# Side-chain swaps in an antibody Fv against a BrnT family toxin

The target is a BrnT family toxin: MKREILIEWDRKSSDHIYRHNISEKEVENVVNGRILIRNTSRKEEKLKEVIGESYERILFIVLKLYGNRYKVITARDATRAEKRLYMKRGK

The starting Fv, numbered sequentially along each chain: VH: QVQLVQSGAEVKKPGASVKVSCKAFGYTFTRFSLHWVRQAPGQGLEWVGWINPKNGKTNYAQKFQGRVTMTRDTSISTAYMELSRLRSDDTAVYYCARESRSLNSPAIWGQGTMVTVSS VL: DIQMTQSPSSVSASVGDRVTIACRASESVYFLLNWYQQRPGKAPQLLIYAMGARASGVPSRFSGSGSGTDFTLTINSLQPEDFATYYCQQYFDVPETFGGGTKLEIK

This is the structural model for those sequences.
Amino acid sequence: MKREILIEWDRKSSDHIYRHNISEKEVENVVNGRILIRNTSRKEEKLKEVIGESYERILFIVLKLYGNRYKVITARDATRAEKRLYMKRGK
Amino acid sequence: QVQLVQSGAEVKKPGASVKVSCKAFGYTFTRFSLHWVRQAPGQGLEWVGWINPKNGKTNYAQKFQGRVTMTRDTSISTAYMELSRLRSDDTAVYYCARESRSLNSPAIWGQGTMVTVSS
Amino acid sequence: DIQMTQSPSSVSASVGDRVTIACRASESVYFLLNWYQQRPGKAPQLLIYAMGARASGVPSRFSGSGSGTDFTLTINSLQPEDFATYYCQQYFDVPETFGGGTKLEIK
């Protein structure tokens, strides 16, 4: 069984995605599908950047691990450059 | 040529209400959330809230809860902010600002609407 | 509410100088920090987003850095058109609070 990214939703995470017309289901589809992961340390914050797809929508999502679950720090549509990177590496 | 055009200056008495409009041009209105930010004369910027025009969902700063209502009319690509029970310290320039698709930040600002509350 | 503290409140500098403006958040906002430039009588304009990314058309002399609670805006080789007030803003949580501003005056 492959490792699964488990999301803990709270008010902040939900507010972030709803503001950009992103649903929790879209985020969960992305993180549990084919993803490109970039482990980015922004100083001491140790964040995981995820690029992935839900029904042809390519999202950029930032996660932080809390125990055995992740919280969404922010999410948005991927930029053109990020989409190109995802499509290239998704082979 | 994305542009936000706001309604003209208003002068109100304490206790009244004001409704400021923000008409969007050059993009699909429902795809981007709009923020409202105010600035009292000689003061800094103060966040009022945001509206998602696709579904009408809003989020307001707590100090404005119960006095502010943000709405939109998607048929004319226009957002509104109504502030009731006005006080003299509500005198400010009120800005609408659109998020950028890939920035998660207010990037395009209206010209501002001066609202003056005086007896 | 997350409080944003800017310092200094004003600074006088000469053309060609390097200016640094600080912004501190009362709790971590990660990298979710903007910088705006506001010229007198004008609406604010987005300068820096996501802590260090320049908005379209912003000259390379503007840079942002930091993370968590401590952030800086640096202007290298100050130009006459940089005379303005600068604001930081966090967008991690509502209300999406602004700093109190830093007025940059050209000597």

All structures and effects on binding described here are computed predictions, not measurements.

## Heavy K57Y + S102T + N104D

What happens when these swaps replace heavy Lys57, which rests on target Tyr18, heavy Ser102, against target Thr79, and heavy Asn104, hydrogen-bonded to target His20 and Thr74?

Predicted binding is about unchanged, so the starting design stays. Heavy Tyr57 keeps the Tyr18 contact, heavy Thr102 meets target Asp77, and heavy Asp104 trades the old hydrogen bonds for a salt bridge and backbone hydrogen bond with target Arg80. Gains and losses may cancel.

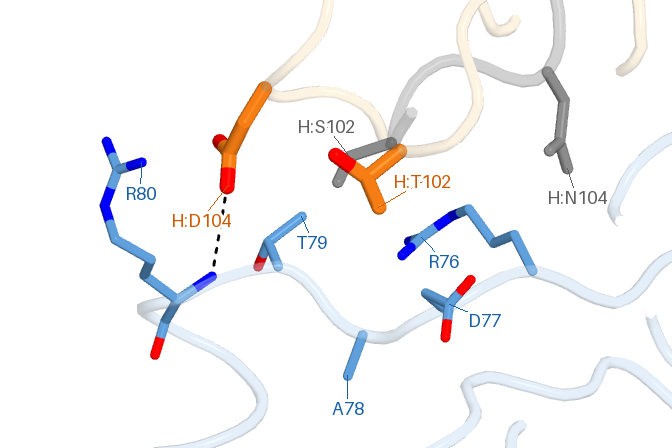
Heavy N104D + S102T near target Asp77, Thr79 and Arg80, with old side chains gray, new ones orange and target residues blue. These views use one predicted model apiece and draw its polar contacts as dashes; the text follows the consensus of the predictions, so the two can differ.

## Heavy S33V + light L32F + D93P

Heavy Ser33 hydrogen-bonds to the backbone of target Arg19, light Leu32 touches target Thr74, and light Asp93 pairs with target Arg11 and Lys12. How does replacing them fare?

The candidate ranks far lower. Its pose is too uncertain to read contacts from, though removing polar partners while adding bulk is a plausible cause.

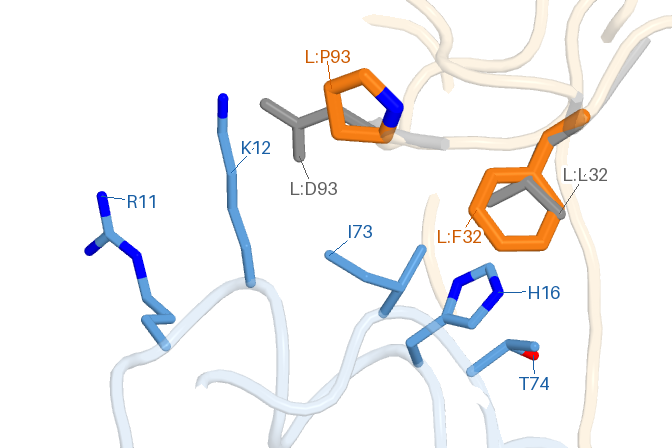
Light L32F + D93P with target Arg11, Lys12 and Thr74.

## Light F31Q

Light Phe31, in CDR-L1, lies against target Arg42, Leu47 and Val62. What does glutamine do there?

It is predicted to weaken binding. Light Gln31 only grazes target Glu49, which suggests that a polar amide is a poor cover for this largely hydrophobic patch.

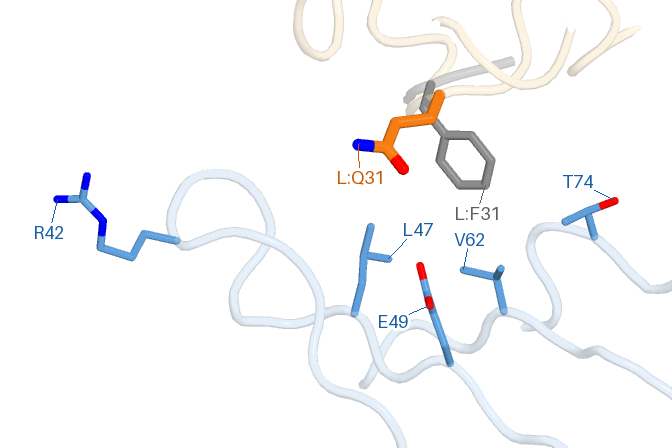
Light F31Q with target Arg42, Leu47, Glu49 and Val62.

## Heavy S102T + L103Q + light V94T

In CDR-H3, heavy Ser102 touches target Thr79 and heavy Leu103 has no steady partner, while light Val94 brushes target Arg11 and Asp15. What follows from swapping all three?

Predicted binding is improved, and this becomes the best design so far. Heavy Thr102 contacts target Asp77 as well as Thr79, heavy Gln103 skims target Arg76, and light Thr94 hydrogen-bonds to target Arg11. The extra packing and the new bond may both help, but no swap is tested alone.

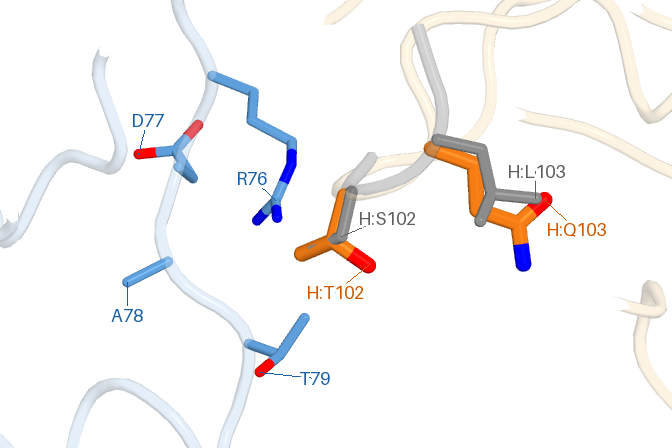
Heavy S102T + L103Q with target Arg76, Asp77 and Thr79.

## Heavy H35D + N52Q

Heavy His35 now hardly reaches target Arg19, and heavy Asn52 hydrogen-bonds to target Asn21 and the Tyr18 backbone. What do an acid and a longer amide change?

The pair is predicted to strengthen binding and is carried forward. Heavy Asp35 forms a salt bridge with target Arg19, while heavy Gln52 rests on target Asn21 without the former hydrogen bonds. The new charge pair seems the likelier contributor, though this candidate cannot separate the two.

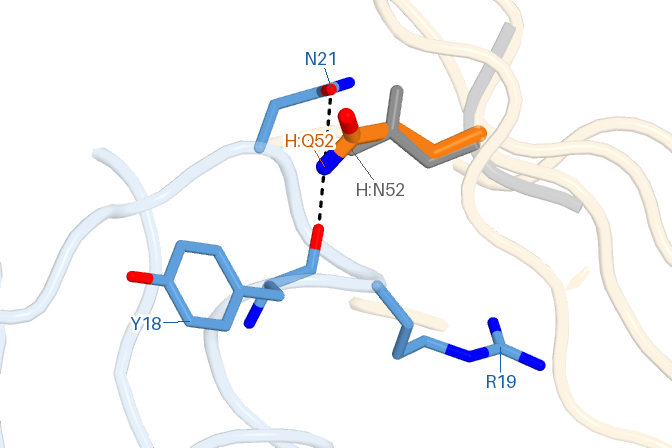
Heavy N52Q with target Tyr18, Arg19 and Asn21.

## Heavy T102D + light Y30I + A53G

What comes of replacing heavy Thr102, on target Asp77 and Thr79, light Tyr30, spread over target Glu45, Leu47, Lys64 and Ile73, and light Ala53, which has no stable contact?

Predicted binding is reduced. Heavy Asp102 keeps only target Thr79, light Ile30 keeps only target Leu47 and Ile73, and light Gly53 remains uninvolved. Isoleucine probably covers too little surface, and an acid near target Asp77 may be unwelcome.

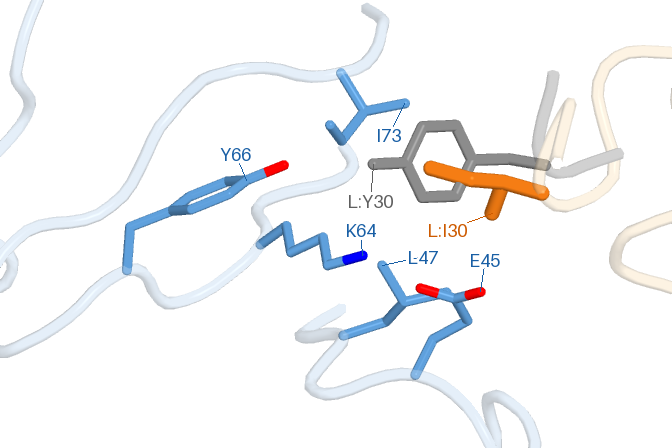
Light Y30I with target Glu45, Leu47, Lys64 and Ile73.

## Heavy D35H + E99A + light E96Y

Heavy Asp35, heavy Glu99 and light Glu96 each form a salt bridge with target Arg19, and Glu99 also hydrogen-bonds to target His20. What if these acids all go?

The result ranks far below the best design so far, with no reliable pose. Leaving target Arg19 without its countercharges is a likely cause, but that does not show that each acid is needed.

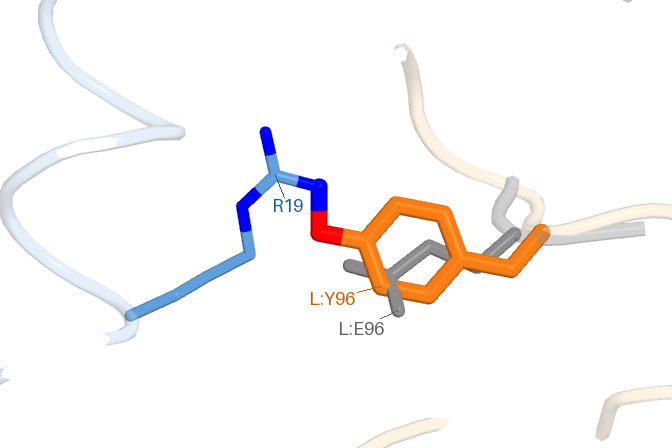
Light E96Y with target Arg19.

## Heavy R31N + S33G

In CDR-H1, heavy Arg31 lightly touches target Asn21, and heavy Ser33 bonds to the backbone of target Arg19. How do smaller residues compare?

They are predicted to weaken binding. Heavy Asn31 is as marginal as the arginine was, while heavy Gly33 only brushes target Arg19. Losing the serine's hydrogen bond is the probable cost.

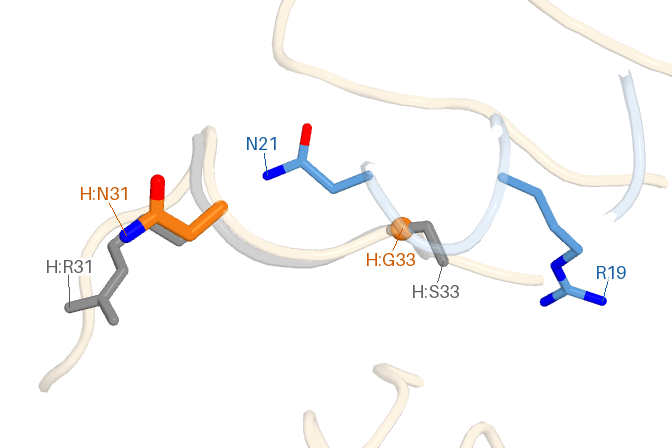
Heavy R31N + S33G with target Arg19 and Asn21.

## Heavy N59I + light F31Y + D93L

Heavy Asn59 skims target Asp15, light Phe31 sits on target Arg42 and Val62, and light Asp93 pairs with target Lys12. Where do these swaps lead?

Predicted binding is greatly reduced, and the pose shifts. Heavy Ile59 lands on target Glu28, light Tyr31 on target Asn21 and light Leu93 on target Arg11. The lost salt bridge or the added hydroxyl may disfavor the earlier pose, but the rearrangement obscures each swap's share.

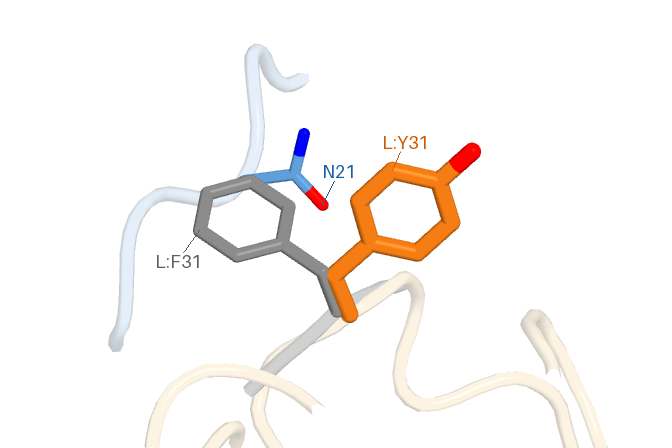
Light F31Y with target Asn21, the old binder laid onto the new pose.

## Heavy T102I + light F31E

What is the effect of isoleucine for heavy Thr102, on target Asp77 and Thr79, with glutamate for light Phe31, on target Arg42 and Val62?

This candidate ranks much lower. Light Glu31 gains a salt bridge to target Arg42 but leaves Val62, heavy Ile102 has no lasting contact, and heavy Arg101 loses its backbone hydrogen bond to target Asp77. The charge pair apparently cannot repay the lost ring packing and loosened CDR-H3.

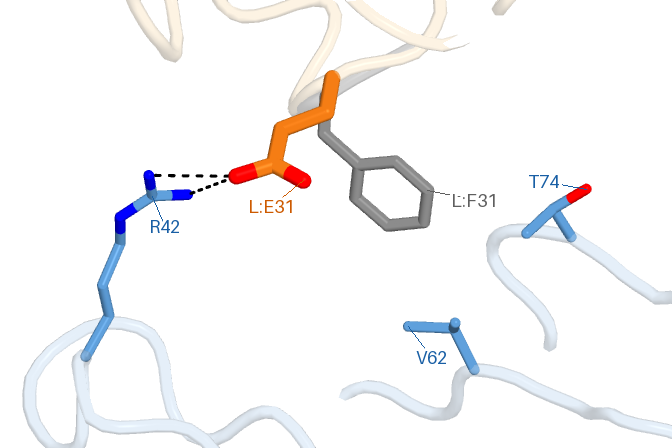
Light F31E with target Arg42, Val62 and Thr74.

## Heavy R31N + K57I + light F92Y

Heavy Arg31 grazes target Asn21, heavy Lys57 now pairs with target Asp15 besides touching Tyr18, and light Phe92 contacts target Lys12, His16 and Ile73. Does replacing them matter?

Predicted binding stays about level, and the swaps are not kept. Heavy Asn31 still grazes target Asn21, heavy Ile57 loses steady contact, and light Tyr92 retains only target Lys12. A backbone hydrogen bond to target His16 passes from light position 92 to light Tyr91, perhaps cushioning the change.

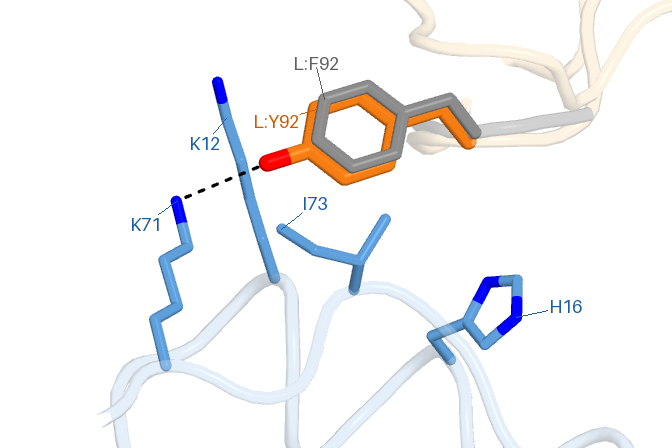
Light F92Y with target Lys12, His16 and Ile73.

## Heavy K57Y

What does tyrosine alone do in place of heavy Lys57, the CDR-H2 partner of target Asp15 and Tyr18?

It ranks about the same, leaving the best design so far in place. Heavy Tyr57 lies against target Tyr18 without the salt bridge, so that bridge seems to contribute little.

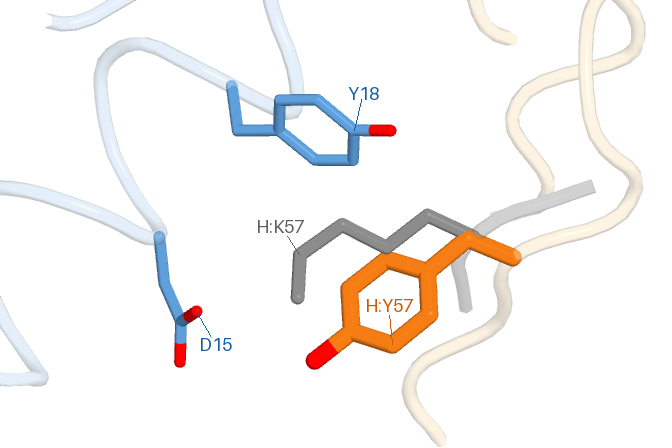
Heavy K57Y with target Asp15 and Tyr18.

## Heavy D35Q + light Y30N + F31L

Heavy Asp35 pairs with target Arg19, while light Tyr30 and Phe31 cover the target surface around Leu47, Val62 and Ile73. How do two amides and a leucine fare?

Together they are predicted to weaken binding. Heavy Gln35 scarcely meets target Arg19, light Asn30 touches target Leu47 and hydrogen-bonds to Lys64, and light Leu31 only skims target Leu47 and Glu49. Both the missing charge and the missing rings could contribute.

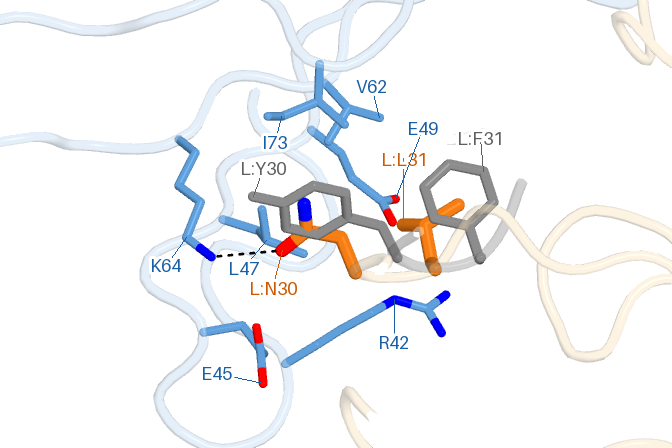
Light Y30N + F31L with target Leu47, Val62, Lys64 and Ile73.

## Heavy D35H + K57Y

What if heavy Asp35, paired with target Arg19, returns to histidine while heavy Lys57, on target Asp15 and Tyr18, becomes tyrosine?

The candidate ranks lower. Heavy His35 touches and hydrogen-bonds to target Arg19 but makes no salt bridge, and heavy Tyr57 has no steady partner. Since heavy K57Y alone makes little difference, the loss points to position 35, where a negative charge appears preferable.

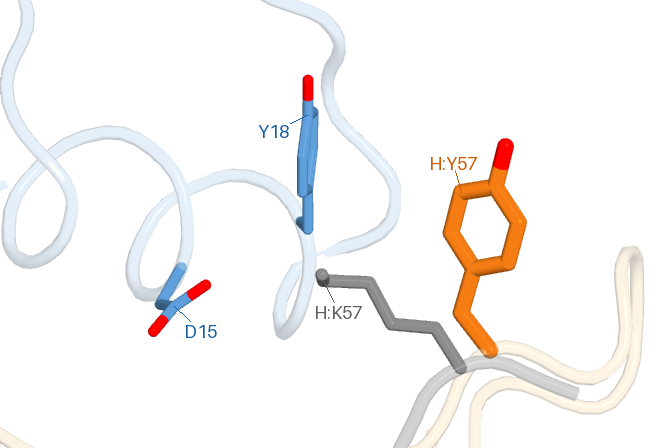
Heavy K57Y with target Asp15 and Tyr18.

## Heavy E99V

Heavy Glu99, in CDR-H3, forms a salt bridge with target Arg19 and a hydrogen bond with target His20. What happens with valine instead?

Predicted binding is improved, and the swap is kept. Heavy Val99 only brushes those two residues, so its contacts do not explain the gain. Possibly heavy Asp35 and light Glu96 already satisfy target Arg19, making another acid costly to bury.

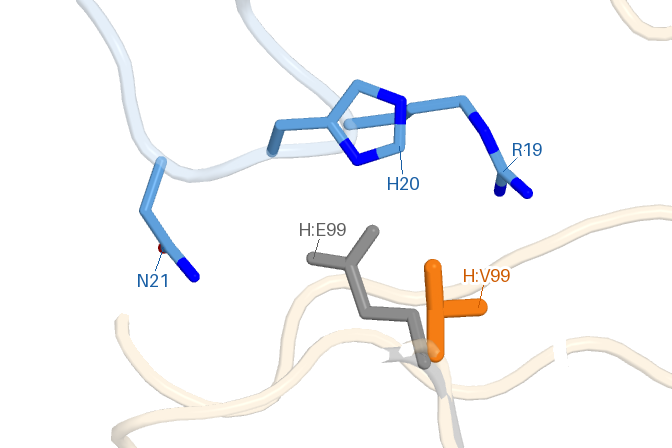
Heavy E99V with target Arg19, His20 and Asn21.

## Heavy H35D + N52Q + E99V + S102T + L103Q + light V94T

The best design overall carries these swaps and ranks far higher than the start, with a confidently predicted interface: VH: QVQLVQSGAEVKKPGASVKVSCKAFGYTFTRFSLDWVRQAPGQGLEWVGWIQPKNGKTNYAQKFQGRVTMTRDTSISTAYMELSRLRSDDTAVYYCARVSRTQNSPAIWGQGTMVTVSS VL: DIQMTQSPSSVSASVGDRVTIACRASESVYFLLNWYQQRPGKAPQLLIYAMGARASGVPSRFSGSGSGTDFTLTINSLQPEDFATYYCQQYFDTPETFGGGTKLEIK

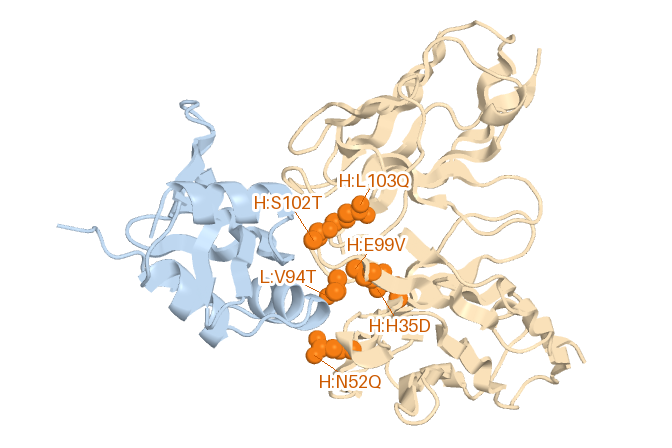
The final complex, with the target pale blue, the binder pale orange and side chains that differ from the start as orange spheres.

So what does this target want from a binder?

Around target Arg19, the predictions favor acids at heavy 35 and light 96, packing from heavy Trp50, and heavy Ser33 bonding to the target backbone. With those acids present, heavy 99 does better as valine than as glutamate.

On the target strands bearing Leu47, Val62 and Ile73, they favor the aromatic rings of light Tyr30 and Phe31. In the final model, heavy Arg101 and Thr102 hold target Asp77, heavy Asn104 bonds to target His20 and Thr74, heavy Gln52 bonds to target Asn21, and light Asp93 pairs with target Arg11. Heavy 57 tolerates varied side chains.

The predictions argue against stripping the acids from around target Arg19 or replacing light Phe31. Changes to light Tyr30, light Asp93 and heavy Ser33 also look risky, although that evidence comes only from combined swaps.